# Shaping an antibody interface against a peptidoglycan endopeptidase

An arginine stands out on the surface considered here, its long, positively charged side chain rising from a strand just past a nonpolar loop of alanines and leucine. It belongs to the target, a peptidoglycan endopeptidase from Sphingomonadaceae. The site also takes in the end of a helix and the loop that follows it, which carries another arginine.

Target sequence: MTEIVVAARALVGVRFRLHGRDPAHGLDCIGLVALALGRTAPGGYGLRGGDPARVAAALAEAGLVAAPAQDPQPGDILLMRPGAAQLHLGVRTATGLIHADAALGRVVERPGPIPWEVIGSWRRLF

The binder is an antibody Fv, made of a heavy variable domain (VH) and a light variable domain (VL).

Starting design: VH: QVQLVQSGAEVKKPGASVKVSCKAFGYTFTDYLIHWVRQAPGQGLEWVGWINPNSGLTNYAQKFQGRVTMTRDTSISTAYMELSRLRSDDTAVYYCARDGVRFPRYDIWGQGTMVTVSS VL: DIQMTQSPSSVSASVGDRVTIACRASESVNKNVNWYQQRPGKAPQLLIYAASTLESGVPSRFSGSGSGTDFTLTINSLQPEDFATYYCQQIFGLEDTFGGGTKLEIK

In silico complex, binder last:
């Protein structure tokens, strides 16, 4: 969604902080997606060793529906697997991805193909 | 041609404020962060903070928290840094620098603005 | 706050020499180190980002290496225009911090 991308793009430059939910103190990927959706991130989420089904359930509670892989759209929320025990969230843009990048220490917008396996995607219909 | 052009030198008394401008040319102003960095005479580089020109979101070095305000005017592609309650040790050249979105780095710098604080 | 300790603070060298400048971070910054050159009276100019990636237009005699806490800038076959001050910078922590600088002087 255009609104979701606009909200995520406004957070580019915010520093990475594990468990961060507030731009003033830093964000992780859950905090970024929650703010992009205009929502409060649920407590108790862990993406390290986390269960994709719990992430899917949280996104459904936020009002998102599963999005088809053949029809990617800007504003889709991506669930990705950067490593065997790691889950990661980001916001799809027209040309790439906005995400809280732990290796770079900040929220970035990276162009080009999504760099990790996409496990699922979700979309806000309205 | 991508460049950042800063306002001219300033001489201020202790306790005053200074506002330095940084006008962007040759690129989409709202697509890149603007950092402010200062350098006292004969000294190294010191980070002051950044502004996201898209949102107006700012982040300040703890040393300057409460004394610095960074703003922008997107209609004229200009960033501003205002430093208040000036002291003699605020005497420095103040630079603005663009931060690349894809690969974080300060790839374009303004020419610097000398701010002298003397009684 | 992540501190950057840069050494040496100055070095004298001749045209054609090889110079290595070191920078140590107080905690791991992965590859999030940039290097800048500053000529007297001028703004800094980016040389290297992401520890080892040469910025476009920078001569190939400049190179960077390192990851984690230990980083180096190497200048091969110094040219007259290379006599300047060099700064490392980390951009991983909550604040971006610079090393103290290394002044490269003609011998």
């Amino acid at each position: 969604m255009t609104e979701i991308v606009v909200a995520a793009r406004a957070l580019v430059g915010v520093r990475f902080r594990l468990h961060g939910r507030d731009p003033a103190h830093g964000l992780d990927c859950i905090g970024l997606v929650a703010l992009a959706l205009g929502r409060t991130a649920p407590g108790g989420y862990g993406l390290r060793g986390g269960d994709p089904a719990r992430v899917a359930a949280a996104l459904a509670e936020a009002g998102l529906v599963a999005a088809p892989a053949q029809d990617p759209q800007p504003g889709d929320i991506l669930l990705m697997r950067p490593g065997a025990a790691q889950l990661h969230l980001g916001v799809r843009t027209a040309t790439g991805l906005i995400h809280a990048d732990a290796a770079l220490g900040r929220v970035v917008e990276r162009p080009g193909p999504i760099p990790w396996e996409v496990i699922g995607s979700w979309r806000r219909l309205f | 041609q991508v460049q950042l052009v800063q306002s001219g030198a300033e001489v201020k008394k202790p306790g005053a404020s200074v506002k330095v401008s940084c006008k962007a040319f040759g690129y989409t102003f709202t697509d890149y962060l603007i950092h402010w960095v200062r350098q006292a005479p004969g000294q190294g580089l010191e980070w002051v903070g950044w502004i996201n020109p898209n949102s107006g979101l700012t982040n300040y070095a703890q040393k300057f928290q409460g004394r610095v305000t960074m703003t922008r005017d997107t209609s004229i592609s200009t960033a501003y840094m205002e430093l208040s309650r000036l002291r003699s040790d605020d005497t420095a050249v103040y630079y603005c620098a663009r931060d690349g979105v894809r690969f974080p780095r300060y790839d374009i710098w303004g020419q610097g603005t000398m701010v002298t604080v003397s009684s | 706050d992540i501190q950057m300790t840069q050494s040496p603070s100055s070095v004298s060298a001749s045209v054609g020499d090889r110079v290595t400048i070191a920078c140590r971070a107080s905690e791991s910054v992965n590859k999030n180190v940039n290097w800048y050159q500053q000529r007297p009276g001028k703004a800094p100019q980016l040389l290297i980002y992401a520890a080892s990636t040469l910025e476009s237009g920078v001569p190939s005699r400049f190179s960077g290496s390192g990851s984690g806490t230990d980083f180096t800038l190497t200048i091969n076959s110094l040219q007259p225009e290379d006599f300047a001050t060099y700064y490392c910078q980390q951009i991983f922590g909550l604040e971006d911090t610079f090393g103290g600088g290394t002044k490269l002087e003609i011998k």

Residues are numbered sequentially along each chain, not by an antibody numbering scheme. Every structure and every effect on binding described here is computed, not measured. Each variant is compared with the reference, meaning the best design up to that point, which at first is the starting design.

## 1. VH N54D and VL N30S

The first variant combines VH N54D in CDR-H2 with VL N30S in CDR-L1, and predicted binding is weaker. One mutation turns a neutral amide into a negative charge of similar shape, while the other shortens a polar side chain. Neither this variant nor the starting design can be placed reliably on the target, so contacts offer no explanation. The starting design stays the reference.

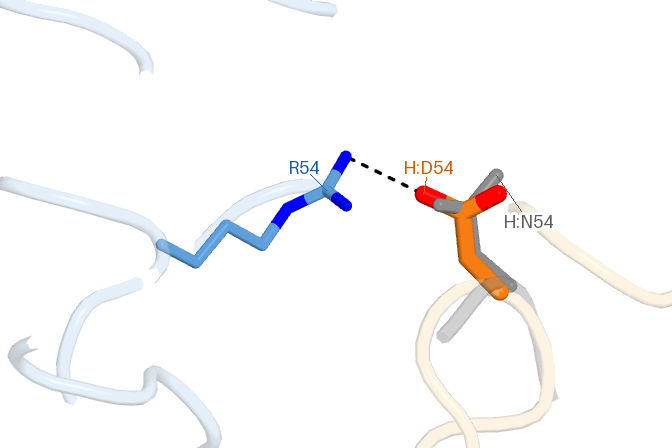
VH N54D near target R54, with the old binder laid onto the new pose, the old side chain in gray, the new one in orange and the target residue in blue. Each close-up shows one of several predicted models, with close polar atoms joined by dashes; a bond that most other predictions lack is treated as absent in the text.

## 2. VH L57I

VH L57I, in CDR-H2, is computed to be unfavorable. Isoleucine matches leucine in size and nonpolar character but branches closer to the backbone, which restricts how it can pack. Shape may therefore matter here, although without a dependable model of either complex that remains a guess. Leucine is retained.

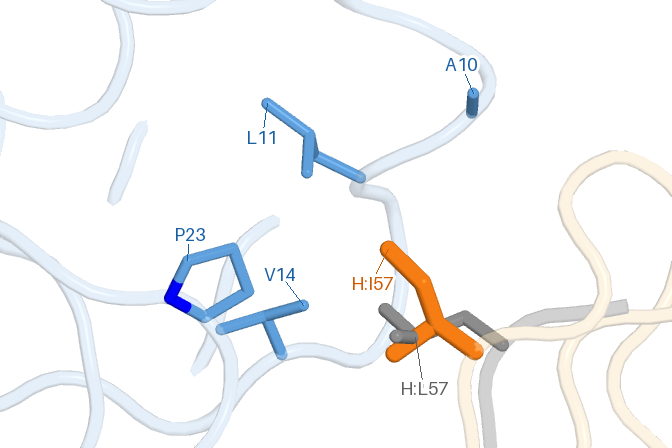
VH L57I with target A10, L11, V14 and P23.

## 3. VH W50K

With VH W50K, also in CDR-H2, the modelled interaction gets weaker. A broad, rigid aromatic ring gives way to a flexible chain with a positive tip. Lost packing surface or the added charge could be responsible, but the binding geometry is still too uncertain to say. The reference keeps its tryptophan.

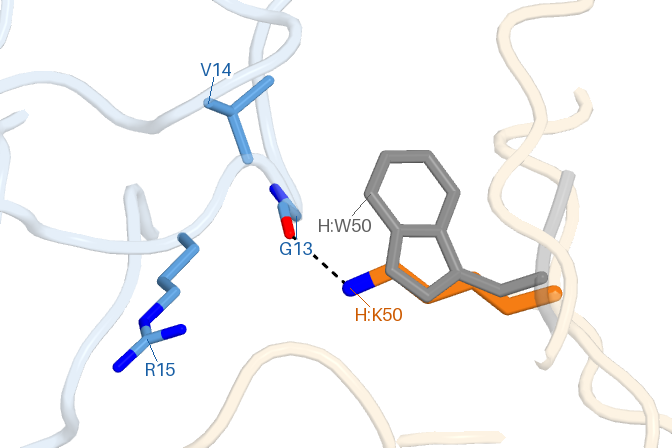
VH W50K with target G13, V14 and R15.

## 4. VH R102S

The CDR-H3 mutation VH R102S is predicted to be advantageous. The binder now settles into a credible position, with the serine resting against target P111. The arginine has no trustworthy contacts for comparison, but a long, positive side chain plausibly fits poorly against this strand, on a site that already carries several arginines. VH R102S is carried forward into the new reference.

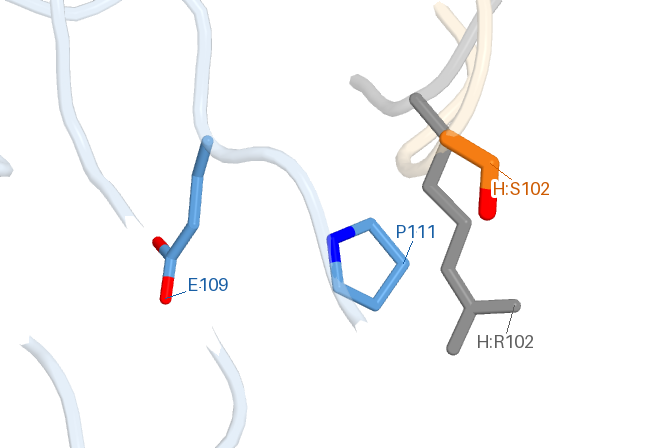
VH R102S with target E109 and P111.

## 5. VH L33I and VL L94F

Pairing VH L33I in CDR-H1 with VL L94F in CDR-L3 makes predicted binding much weaker. In the reference, both leucines lie against the same target loop, VH L33 at G13 and VL L94 at R15. The variant no longer has a well-defined placement.

Glycine has no side chain, so packing there means fitting closely against backbone, and a shifted branch might spoil that fit. The larger phenylalanine might equally crowd target R15. The two effects cannot be separated, and both leucines stay.

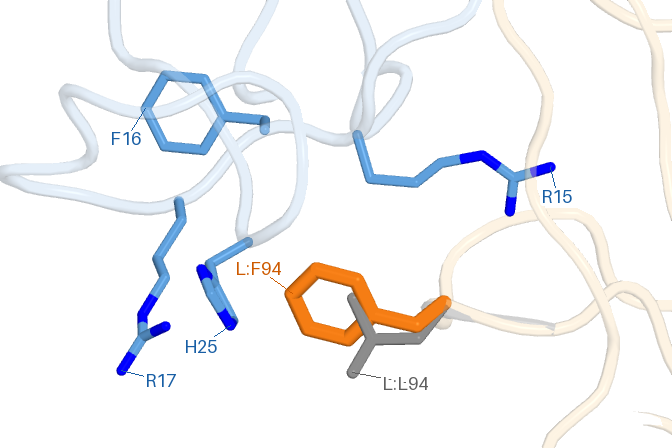
VL L94F with target R15, F16, R17 and H25, the variant laid onto the earlier design's pose.

## 6. VH N54F and VL I91V

When VH N54F in CDR-H2 is combined with VL I91V in CDR-L3, the modelled interaction gets much stronger. The asparagine only grazes target V6 and A10, whereas the phenylalanine packs against V6, R9 and A10 on the helix. Valine, alanine and the hydrocarbon stem of an arginine form a largely nonpolar surface that suits an aromatic ring.

At VL 91, isoleucine and valine alike just brush target R15 and L104. The contacts thus point toward the ring as the likelier cause, though no variant isolates it. Both mutations join the reference.

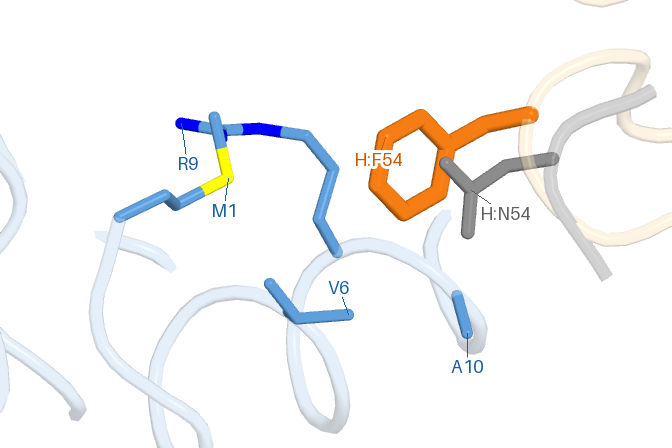
VH N54F with target M1, V6, R9 and A10.

## 7. VH D99E and VH F103Q

Two CDR-H3 mutations, VH D99E and VH F103Q, are together computed to be favorable. Glutamate keeps the salt bridge that aspartate makes with target R106, with an extra methylene of reach. The phenylalanine has no consistent contact with the target, and the glutamine replacing it touches target L104 only lightly.

The clearer changes lie elsewhere. VH V101 now packs against target P111, the backbone of VH S102 hydrogen-bonds to that of target E109, and the backbone of VL L94 gains a hydrogen bond to target R15. The pair may let the binder seat itself more snugly, but neither mutation can be credited alone. This variant becomes the reference.

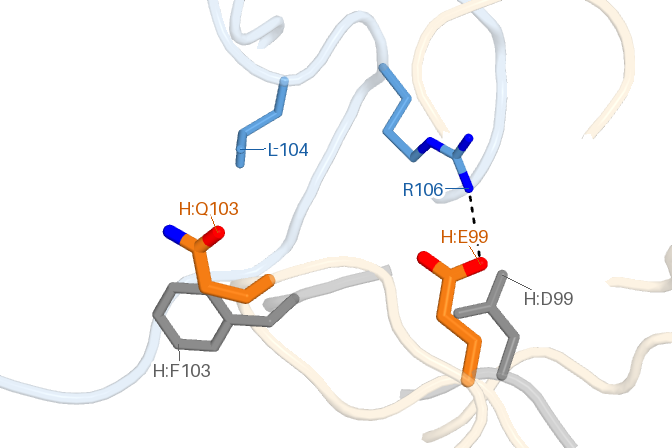
VH D99E and VH F103Q with target L104 and R106.

## 8. VH N52G and VH S55Y

Introducing VH N52G and VH S55Y into CDR-H2 is predicted to be severely damaging. In the reference, VH N52 hydrogen-bonds to the backbone of target R9, A10 and V12, while VH S55 sits against target A10 and bonds to its backbone. The variant cannot be positioned with confidence.

The end of a helix exposes carbonyl groups that small polar side chains can satisfy. Glycine has no side chain to do this, and tyrosine is probably too large for the serine's place. Either could account for the loss, and neither is kept.

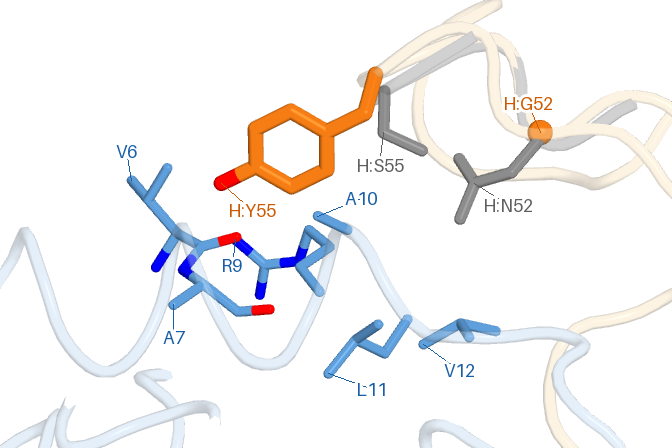
VH S55Y and VH N52G with target V6, A7 and R9 through V12, the variant laid onto the earlier design's pose.

## 9. VL D96E

Predicted binding after VL D96E, in CDR-L3, is weaker. Aspartate forms salt bridges with both target R15 and R106, but glutamate holds only R106. The packing of VH W50 on target V14 also disappears, as does the hydrogen bond from the VL L94 backbone to target R15.

Since the charge is unchanged, the likely problem is length: the shorter acid seems to put its carboxylate within reach of both arginines. The same substitution can evidently be accommodated at VH 99, so even a conservative change depends on its surroundings. VL D96 remains.

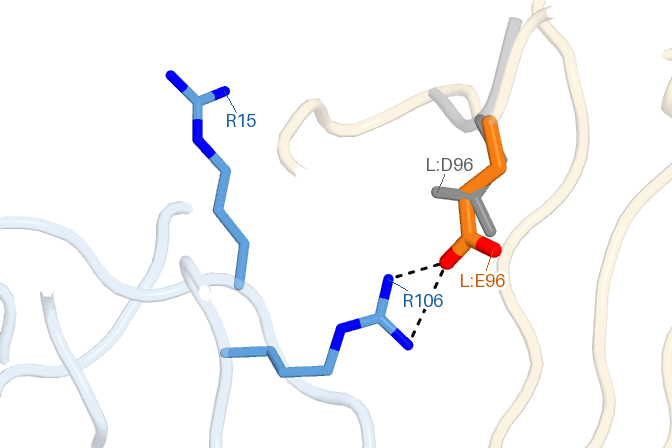
VL D96E with target R15 and R106.

## 10. VH S102T and VL N32L

VH S102T in CDR-H3, together with VL N32L in CDR-L1, is computed to be highly unfavorable. Threonine loses the serine's backbone pairing with target E109 and only skims target L104 and P111. Leucine packs against target L104 but gives up the asparagine's hydrogen bond to the backbone of target A103.

Other contacts go too: VH V101 leaves target P111, and both the VL N30 hydrogen bond and the VL F92 packing at target A103 are lost. The new nonpolar contact apparently cannot repay this wider loosening, though each mutation's share is unknown. The reference is unchanged.

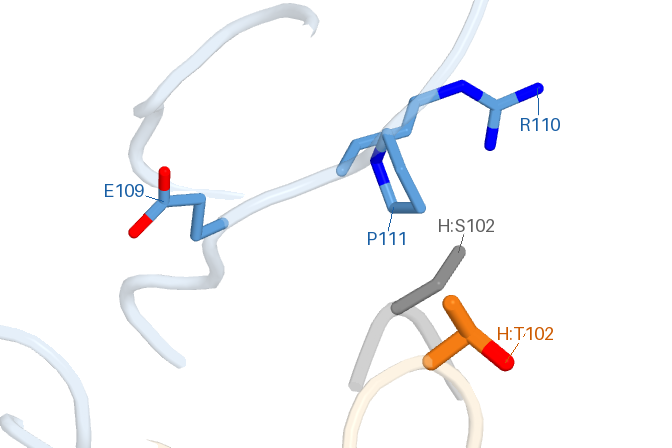
VH S102T with target E109, R110 and P111.

## 11. VH N52L

With VH N52L alone, the modelled interaction gets far weaker. The asparagine's hydrogen bonds to the backbone of target R9, A10 and V12 are impossible for a leucine side chain, and no reliable binding geometry emerges. Because the two residues are similar in size, this suggests that the amide itself matters, which also fits the glycine result in variant 8. Asparagine is kept.

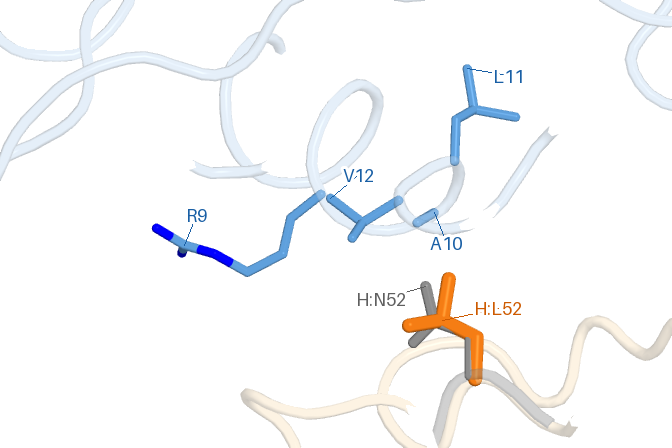
VH N52L with target R9, A10, L11 and V12, the variant laid onto the earlier design's pose.

## 12. VH F54L and VL V91T

The combination of VH F54L and VL V91T is predicted to be damaging. Leucine still packs against target R9 but no longer covers V6 and A10. At VL 91, both valine and threonine hydrogen-bond to target R106 through their backbone, a contact that needs no particular side chain.

Reduced coverage of the helix is the more visible explanation and agrees with variant 6, although a cost from the polar threonine cannot be excluded. Neither mutation is carried forward.

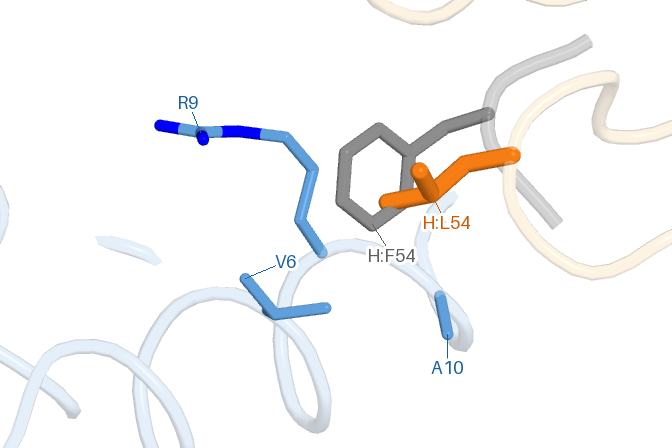
VH F54L with target V6, R9 and A10.

## 13. VH S102N and VL F92L

VH S102N, paired with VL F92L in CDR-L3, is predicted to be tolerated, with little net change. Asparagine preserves the backbone hydrogen bond to target E109 and adds packing on target R110. Where phenylalanine spans target A103, L104 and G105, leucine contacts only L104, and VL N30 loses its hydrogen bond to the target A103 backbone.

A gain on one side may offset a loss on the other, or both effects may be small. With no computed advantage, the reference stands.

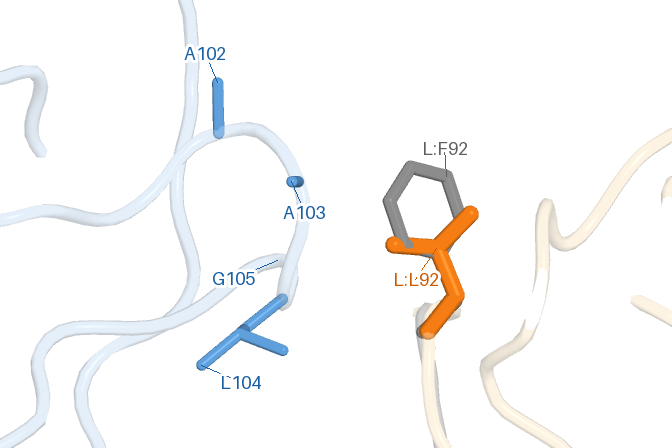
VL F92L with target A102, A103, L104 and G105.

## 14. VL F92D

VL F92D leaves predicted binding much weaker. The ring that covers target A103, L104 and G105 is gone, and the complex loses its well-defined arrangement. Burying a carboxylate against this uncharged patch would strip away its water without supplying a counter-charge. Given that leucine is tolerated in variant 13, nonpolar character seems more important here than an aromatic ring as such. Phenylalanine stays.

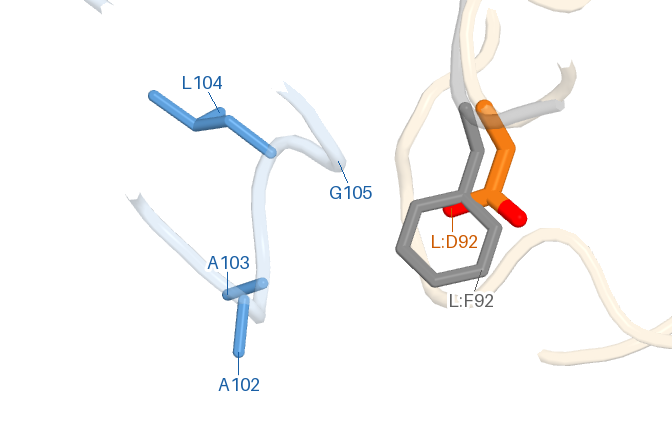
VL F92D with target A102, A103, L104 and G105.

## The resulting design

The best design overall is variant 7, which carries VH N54F, D99E, R102S and F103Q along with VL I91V. Its predicted binding is much stronger than that of the starting design, and its interface is modelled with confidence.

Final design: VH: QVQLVQSGAEVKKPGASVKVSCKAFGYTFTDYLIHWVRQAPGQGLEWVGWINPFSGLTNYAQKFQGRVTMTRDTSISTAYMELSRLRSDDTAVYYCAREGVSQPRYDIWGQGTMVTVSS VL: DIQMTQSPSSVSASVGDRVTIACRASESVNKNVNWYQQRPGKAPQLLIYAASTLESGVPSRFSGSGSGTDFTLTINSLQPEDFATYYCQQVFGLEDTFGGGTKLEIK

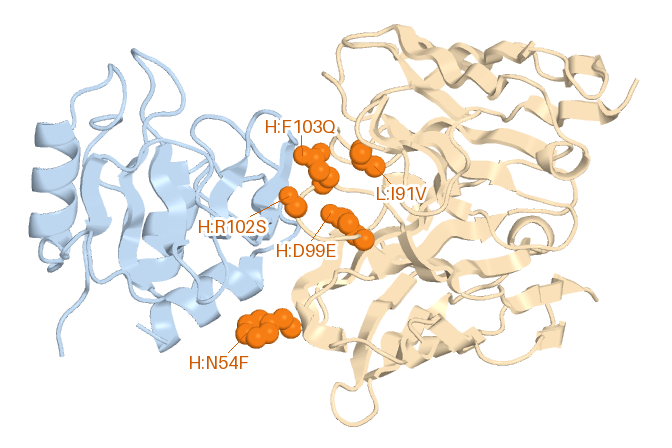
The whole final complex, with the target in pale blue, the binder in pale orange and the side chains that differ from the start as orange spheres.

## What this target wants from a binder

The predictions favor acids of suitable length facing the target's arginines: VH E99 toward R106, and the shorter VL D96 toward both R15 and R106. The backbone of VL V91, G93 and L94 adds hydrogen bonds to the same arginines.

They also favor broad nonpolar side chains on either flank, with VH F54 on the target helix and VL F92 over target A103 to G105. VH L33, VH W50 and VL L94 cover the target loop from G13 to R15, while VH V101 meets target P111 and VH P104 meets target L104 and R106. Where target backbone is exposed, small polar residues are preferred: VH N52 and S55 at the helix end, VL N30 and N32 at target A103, and serine or possibly asparagine at VH 102, whose backbone pairs with target E109.

The predictions argue most directly against leucine at VH 52 and aspartate at VL 92, followed by arginine at VH 102, lysine at VH 50, isoleucine at VH 57 and glutamate at VL 96.